Designing a minibinder against an ASCH domain-containing protein

The target is an ASCH domain-containing protein from Phenylobacterium sp.

Target sequence: MSEAAAQAPVQDWRSLESFAFGDSPEMADRLLGFVLAGAKTATCWSVAEGEQTHVGKRMVVRDGAGRPRAVVETTSLERMRFCDVPWAFAEAEGEGDTCLEDWRDGHQAYFTRNGGFSPDMMLWCERFRLVETTEAPSPPPCGEGSGVGVLAPAARDAQPAPAPTPPLPTLSPQGGEGSSELAR

Starting binder: QSEREQVLEYARENGINLEALEEPVYVNALLKEGDRLQPVRARIERKGDEIVLDIWRRRPGPQ

Structure prediction before any mutation:
């Protein structure tokens, strides 16, 4: 049942377009894990970002350090308003939401941080399937050890992300009492 | 303005000293491309006198 798993799936996915989930390395790792476990089979993004995929297109999912980890293939793509997303789609996103309101709250927060939100914004809603991982299974454990991962999966440290552009704290200007610099 | 220029501007706005970069750094950015906004993440490295960028799109991850 297993010998089929010998191979390094290297060549074609190196030329594929890629993406990562979330806006932090921890989130990227977590949601990739749900894809690898079979729980996450859908994703969405704003129509304002462009269509990006089509049924049959393959893309690479990166981990929080930007390393390619999985290949997915689009199985359906629909446009709908954020406010019209049904629970069945939110559930297929497999991100731990227990109801549609949880999904809406989380996605509203994400879109607010990433390009703007309105309840009638249009989304591309994609379903996909996991095609392969870019880490081959280790050889049988008979002492060969896993050796050399393709792509050197050794620790590329996740670097601390710089903060996104925070709205404010222009870093303690002076005092804070009605300074006339407001007008500028 | 190119994706490269926009990513480097975001990096500078976040206090990254690109002239003295000794380790790779990562930034999140919203890139403007025509009328579109693209949420991306980038890895910025300095190799010699050259800055090397790897940029990829982000999809929502609200947890």
């Amino acid at each position: 049942m297993s010998e089929a798993a010998a191979q390094a799936p290297v060549q074609d996915w190196r030329s594929l377009e890629s993406f990562a989930f979330g806006d932090s390395p921890e989130m990227a790792d977590r949601l990739l894990g749900f894809v690898l476990a079979g729980a996450k089979t859908a994703t969405c993004w704003s129509v304002a970002e462009g269509e990006q995929t089509h049924v049959g297109k393959r893309m690479v999912v990166r981990d929080g350090a930007g390393r390619p980890r999985a290949v997915v293939e689009t199985t359906s793509l629909e446009r709908m308003r954020f406010c019209d997303v049904p629970w069945a789609f939110a559930e297929a996103e497999g991100e731990g939401d227990t109801c549609l309101e949880d999904w809406r709250d989380g996605h509203q927060a994400y879109f607010t941080r990433n390009g703007g939100f309105s309840p009638d914004m249009m989304l591309w809603c994609e379903r996909f399937r996991l095609v392969e991982t870019t880490e081959a299974p280790s050889p049988p454990p008979c002492g060969e050890g896993s050796g050399v991962g393709v792509l050197a999966p050794a620790a590329r440290d996740a670097q601390p992300a710089p903060a996104p552009t925070p709205p404010l704290p222009t870093l303690s200007p002076q005092g804070g009492e009605g300074s006339s610099e407001l007008a500028r | 303005q190119s994706e490269r220029e926009q990513v480097l501007e975001y990096a500078r706005e976040n206090g990254i000293n690109l002239e003295a970069l000794e380790e790779p750094v990562y930034v999140n950015a919203l890139l403007k491309e025509g009328d579109r906004l693209q949420p991306v993440r980038a890895r910025i490295e300095r190799k010699g006198d050259e800055i090397v960028l790897d940029i990829w799109r982000r999809r929502p991850g609200p947890q």

Every structure and binding outcome here is a computed prediction, not a laboratory measurement.

Q: The binder's Arg58, in strand 3, rests against target Asp23 and hydrogen-bonds to target Tyr110 and Asn114. Its Pro62, in the tail loop, lies on target Gly106 and His107. What do the swaps Arg58Ile and Pro62Glu do?

A: Predicted affinity rises, and this design becomes the template, the best so far and the basis for further swaps. Ile58 sits against target Gly22 and Asp23. Glu62 hydrogen-bonds to target His107 and, through its backbone, to target Arg30 and Glu95. These bonds may outweigh repulsion from the target's acidic Glu95 and Asp97, though either swap could be responsible.

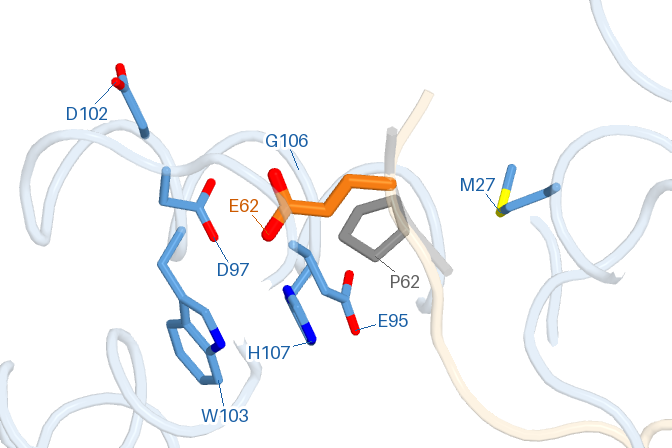
Pro62Glu, with the old side chain gray, the new one orange, and target residues including Glu95, Asp97 and His107 blue. Throughout, dashed lines are the polar contacts of just the one model drawn; the description keeps to bonds found in a majority of the models.

Q: The binder's Asn28 (strand 1) and Gln38 (strand 2) hydrogen-bond to the target backbone at Asp23 and Glu49, respectively. How do Asn28Glu and Gln38Arg fare?

A: Computed binding goes down, so the template stays. Both bonds disappear, which probably explains the loss.

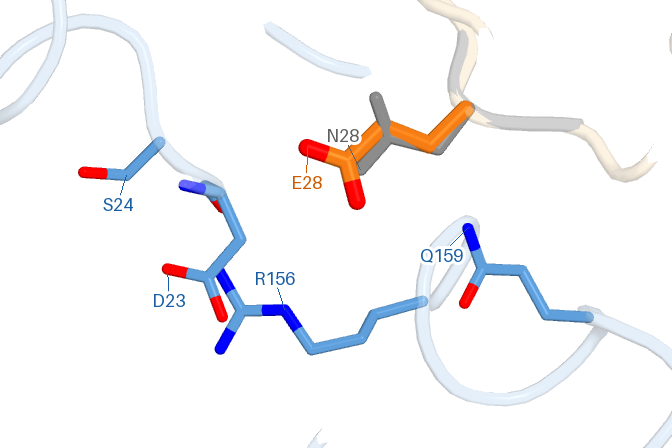
Asn28Glu near target Asp23 and Ser24, with the old binder overlaid on the new pose.

Q: In binder strand 1, Tyr26 touches target Ala65 and Ala29 has no steady partner. The tail's Gly61 and Gln63 graze target Met27. What follows from Tyr26Asn, Ala29Trp, Gly61Ile and Gln63Ile?

A: This step is predicted to be severely damaging. No reliable binding pose emerges, so contacts cannot identify the cause.

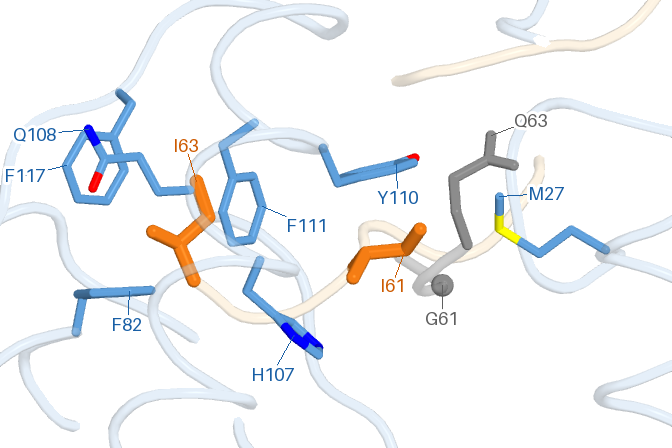
Gly61Ile and Gln63Ile laid onto the earlier pose, near target Met27, His107 and Tyr110.

Q: Binder Arg36, in strand 2, touches target Gly50, while the tail's Pro60 nestles among target Cys44, Trp45, His107, Tyr110 and Phe111. What about Arg36Asn with Pro60Asp?

A: The predicted effect is negative. Asn36 meets target Ala48. Asp60 gains hydrogen bonds but leaves target Trp45 and Phe111, and its charge probably sits poorly beside target Glu93 and Glu95.

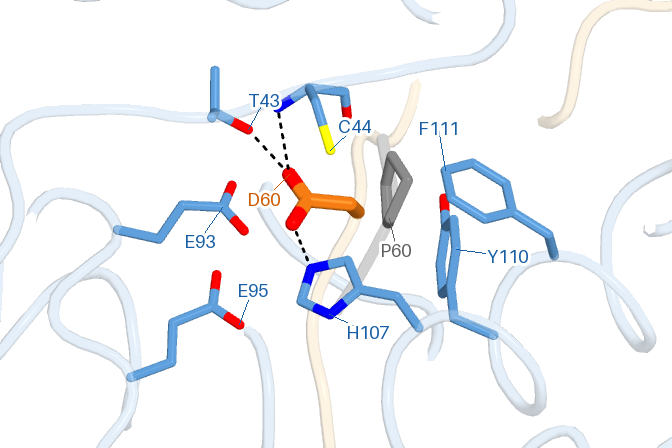
Pro60Asp among target Cys44, Glu93, Glu95 and His107.

Q: Binder Gly61 and Gln63 only skim the target, around Met27. What happens with Gly61Met and Gln63Asp?

A: Predicted affinity falls. Met61 presses on target Gly22 and Leu31, Asp63 makes little contact, and binder Glu62 stops packing against target His107. Added bulk may displace the tail.

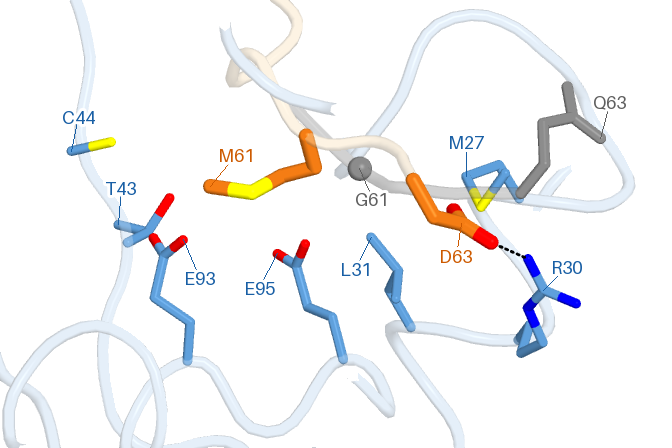
Gly61Met and Gln63Asp near target Met27, Arg30 and Leu31.

Q: Neither Tyr10, in the binder's helix, nor Pro24, in a loop, steadily touches the target. What do Tyr10His and Pro24Ala bring?

A: They are expected to enhance affinity, and both enter the template. The pose shifts, but neither new residue engages the target, so contacts leave the gain unexplained.

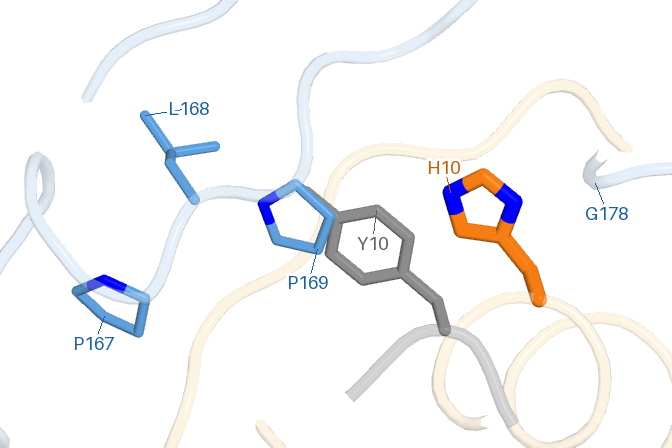
Tyr10His with target Pro167, Leu168 and Pro169.

Q: Binder His10 and Glu45 (strand 2) also lack steady partners. How does His10Tyr with Glu45Arg compare?

A: Computed binding goes down, still without contact at either position. Histidine may be preferable at 10, but the second swap prevents a clean test.

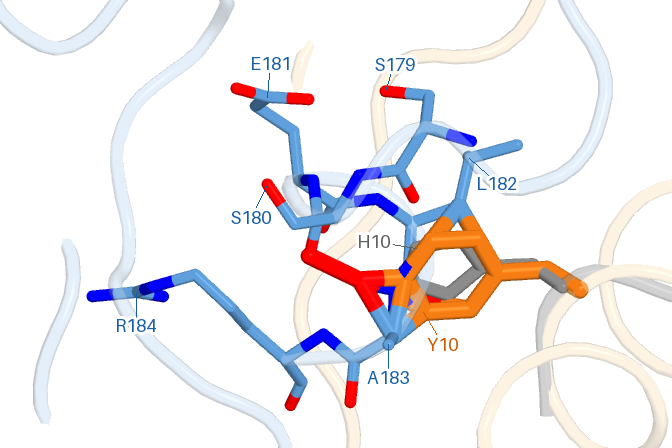
His10Tyr with target Glu181, Leu182 and Arg184, the old binder overlaid.

Q: Binder Tyr26 lies against target Ala65 and hydrogen-bonds to its backbone, while Leu31, also in strand 1, has no regular contact. What comes of Tyr26Trp and Leu31Ile?

A: The pair is expected to reduce affinity. Trp26 keeps the bond but loses the packing, suggesting that the larger ring fits less well.

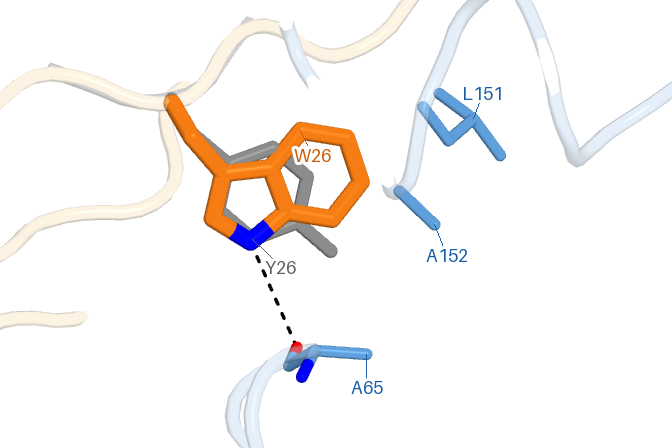
Tyr26Trp near target Ala65, with the old binder overlaid.

Q: In binder strand 3, Asp54 forms a salt bridge with target Arg62, which Ile55 grazes. Binder Tyr26 holds target Ala65, and Ala24 has no partner. What of Ala24Val, Tyr26Phe, Asp54Asn and Ile55Lys?

Before that combination, consider the order in which these positions are tried. Binder Gly61 lightly brushes target Gly22, Met27 and Leu31. What do Ala24Trp and Gly61Val do?

A: With Ala24Trp and Gly61Val, predicted affinity falls sharply. Trp24 finds no partner, while Val61 pushes against target Phe21, Gly22, Met27 and Leu31. As with methionine, extra contact brings no benefit, perhaps because the tail needs glycine's smallness or flexibility.

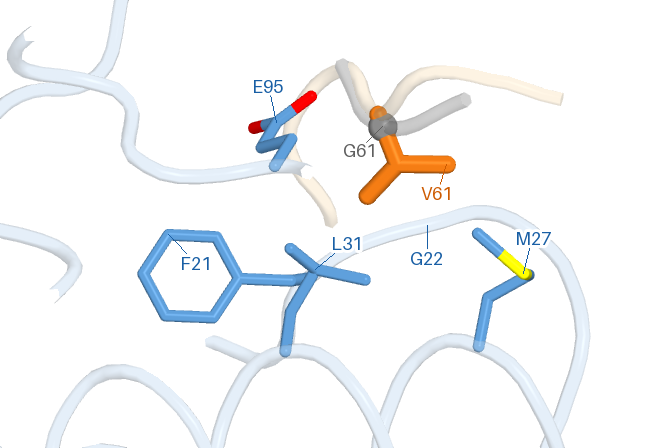
Gly61Val among target Phe21, Gly22, Met27 and Leu31.

Q: And how do Ala24Val, Tyr26Phe, Asp54Asn and Ile55Lys fare on the same template?

A: The predicted effect is strongly negative. Of the new residues, only Phe26 touches the target, and it lacks the hydroxyl for bonding to target Ala65. Losing that bond and the salt bridge plausibly contributes.

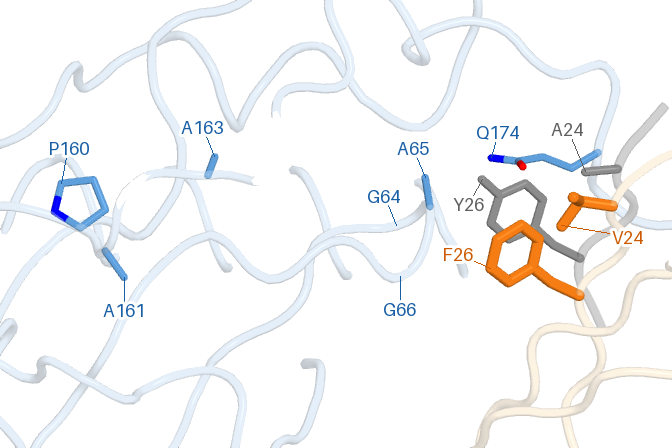
Tyr26Phe and Ala24Val near target Gly64, Ala65 and Gly66.

Q: Binder Trp56, in strand 3, covers target Ala20, Arg62 and Gly66. In strand 1, Leu30 touches target Gly115 and Ala29 is unengaged, while the tail's Glu62 lies on target Gly106. What results from Ala29Leu, Leu30Val, Trp56Gln and Glu62Ala?

A: Computed binding goes down steeply. Leu29 adds no contact, and packing on all three target glycines fades. Glycines leave backbone exposed, which the smaller side chains probably cover poorly.

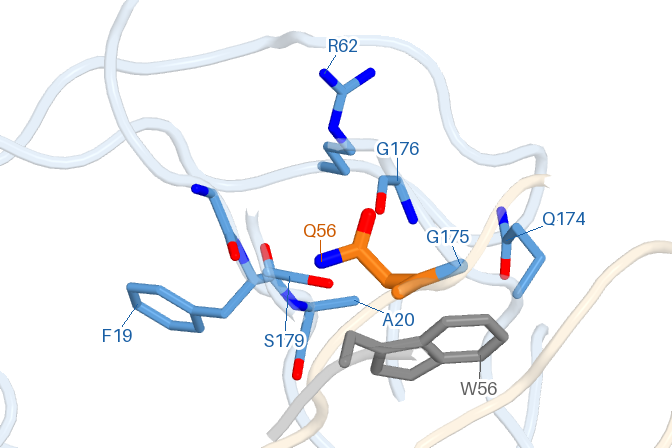
Trp56Gln near target Phe19, Ala20 and Arg62.

Q: With binder Leu30 on target Gly115 and binder Asp54 paired with target Arg62, what do Leu30Arg and Asp54Leu do?

A: They are expected to reduce affinity greatly. Arg30 merely grazes the target, and Leu54 touches target Arg62 without balancing its charge. This again suggests that the salt bridge matters.

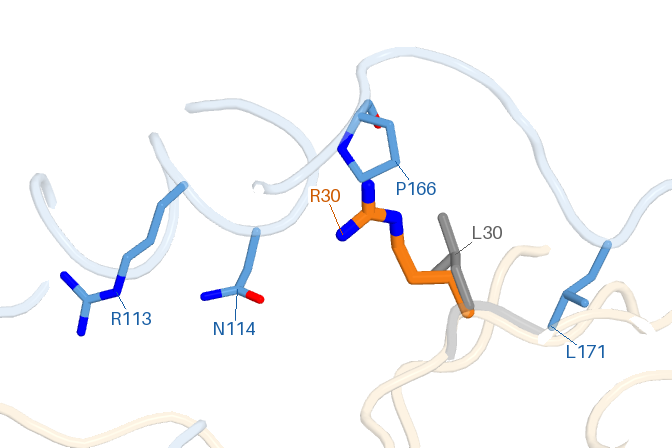
Leu30Arg near target Arg113, Asn114 and Pro166, with the old binder overlaid.

Q: Binder Leu37, in strand 2, skims target Ala48 and Glu49, and binder Pro60 occupies the target's aromatic pocket. How about Leu37Met with Pro60Ile?

A: This step is predicted to be very damaging. Met37 stays peripheral, and Ile60 loses target Trp45. Hydrophobicity alone seems insufficient at 60, where proline's rigid ring may shape the tail.

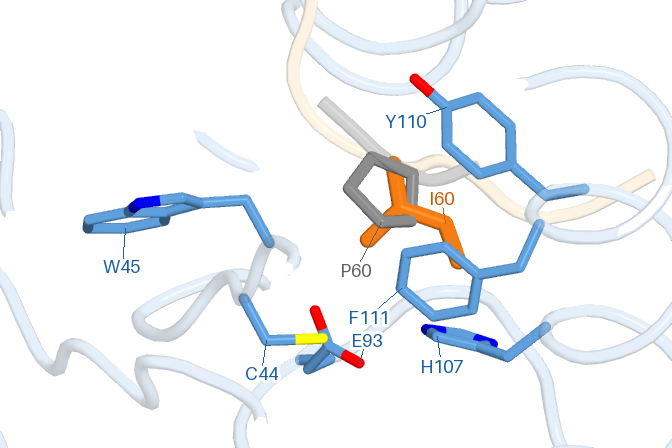
Pro60Ile among target Trp45, His107, Tyr110 and Phe111.

Q: Binder Arg36 touches target Gly50, while its strand 2 neighbors Leu37 and Arg41 make only glancing contact. In strand 3, Arg57 rests on target Gln52 and pairs backbones with target Ala20. What follows from Arg36Lys, Leu37Ile, Arg41Met and Arg57Pro?

A: The step is predicted to be advantageous, and all four swaps join the template. Lys36 meets target Glu49, Ile37 stays peripheral, and Met41 lies along target Asp23, Ser24 and Pro25. Pro57 covers target Ser18 and Phe19 and keeps the backbone bond, which proline can still accept through its carbonyl. The new packing may explain the gain, though no swap is isolated.

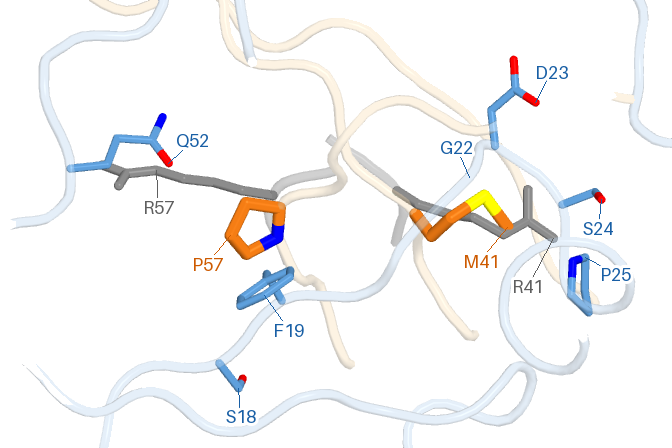
Arg57Pro and Arg41Met near target Ser18, Phe19, Asp23 and Pro25.

Q: Binder Arg59, in strand 3, lies against target Phe19, Phe21 and Trp45, bonds to the target backbone and forms a salt bridge with target Glu126. Binder Tyr26 touches target Pro25 and Ala65, Lys36 touches target Glu49, and Gln63 grazes target Met27. What about Tyr26Phe, Lys36Asp, Arg59Phe and Gln63Lys?

A: Predicted affinity falls a long way. Of these, only Phe26 keeps a steady contact, with target Ala65. Losing arginine's network is a likely cause.

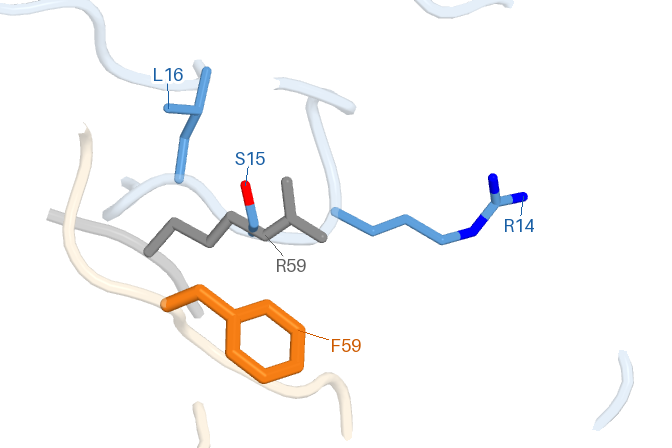
Arg59Phe with target Arg14, Ser15 and Leu16, the old binder overlaid.

Q: Binder Asp35, in a loop, has no steady partner, unlike the well-connected Arg59. How do Asp35Met and Arg59Val fare?

A: The predicted effect is negative. Met35 stays unengaged. Val59 retains the aromatic contacts and backbone bonds but cannot pair with target Glu126, suggesting that the charge counts.

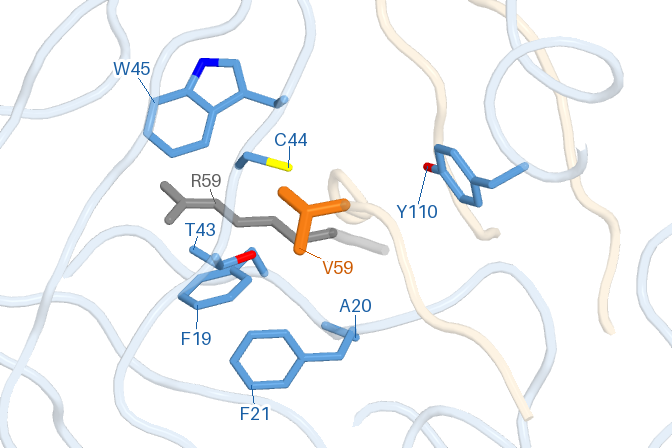
Arg59Val among target Phe19, Phe21 and Trp45.

Q: Binder Ile55 brushes target Arg62, and binder Pro60 sits against target Cys44, His107, Tyr110 and Phe111. What happens with Ile55Asp and Pro60Lys?

A: Computed binding goes down markedly. Asp55 has no partner. Lys60 forms salt bridges with target Glu93 and Glu95 but abandons target Tyr110 and Phe111, apparently a poor trade.

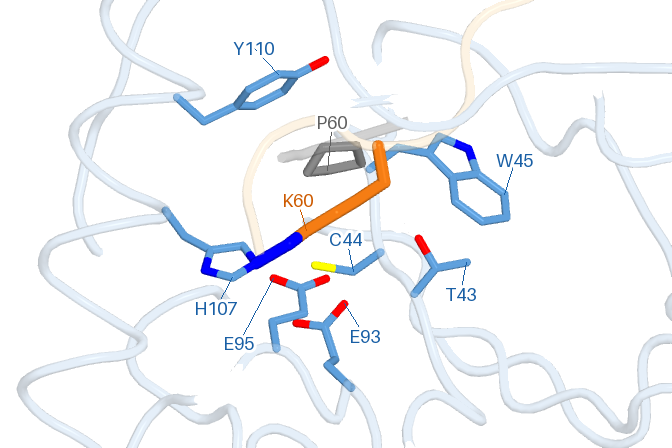
Pro60Lys near target Glu93, Glu95 and His107.

Q: Binder Asn28 hydrogen-bonds to target Asn114, Pro57 covers target Ser18 and Phe19, Gly61 skims the surface, and Asp35 is unengaged. What do Asn28Leu, Asp35Lys, Pro57Ile and Gly61Arg produce?

A: They are predicted to be highly damaging, and no dependable pose remains. Crowding at 61 would fit the earlier steps, but the cause is unresolved.

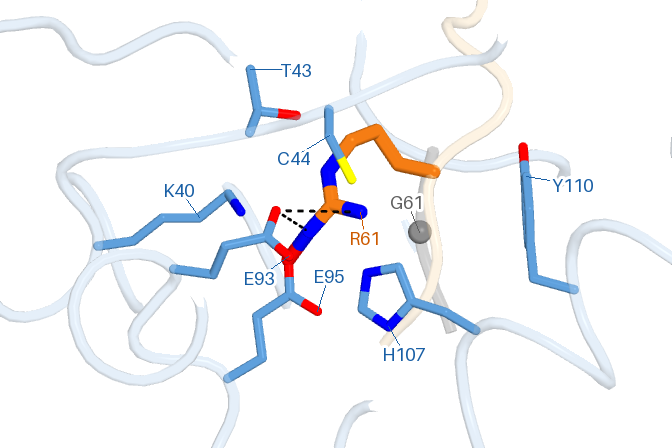
Gly61Arg with target Thr43, Glu93, Glu95 and His107.

The best design carries Tyr10His, Pro24Ala, Arg36Lys, Leu37Ile, Arg41Met, Arg57Pro, Arg58Ile and Pro62Glu. Its interface is confidently modelled, and its predicted binding is far better than the starting binder's.

Final binder: QSEREQVLEHARENGINLEALEEAVYVNALLKEGDKIQPVMARIERKGDEIVLDIWPIRPGEQ

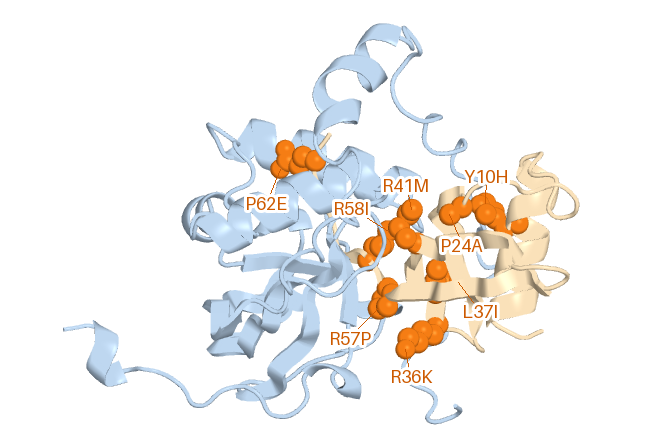
The final complex, with the target pale blue, the binder pale orange and side chains changed from the start as orange spheres.

The predictions favor a binder whose third strand pairs with the target backbone at Ala20 and Gly22. Along it, they favor an acid at 54 for target Arg62, a broad aromatic at 56, nonpolar proline and isoleucine at 57 and 58, and arginine at 59 to span the target's aromatic rings and reach its Glu126. The tail does best with proline at 60, glycine at 61 and glutamate at 62 beside target His107. Binder Tyr26, Asn28, Leu30, Gln38 and Met41 supply the surrounding packing and hydrogen bonds.

The predictions disfavor removing the charges at 54 or 59, replacing Pro60, or adding bulk at 61, even when new contacts appear. Because the swaps come in groups, each single-position preference remains an inference.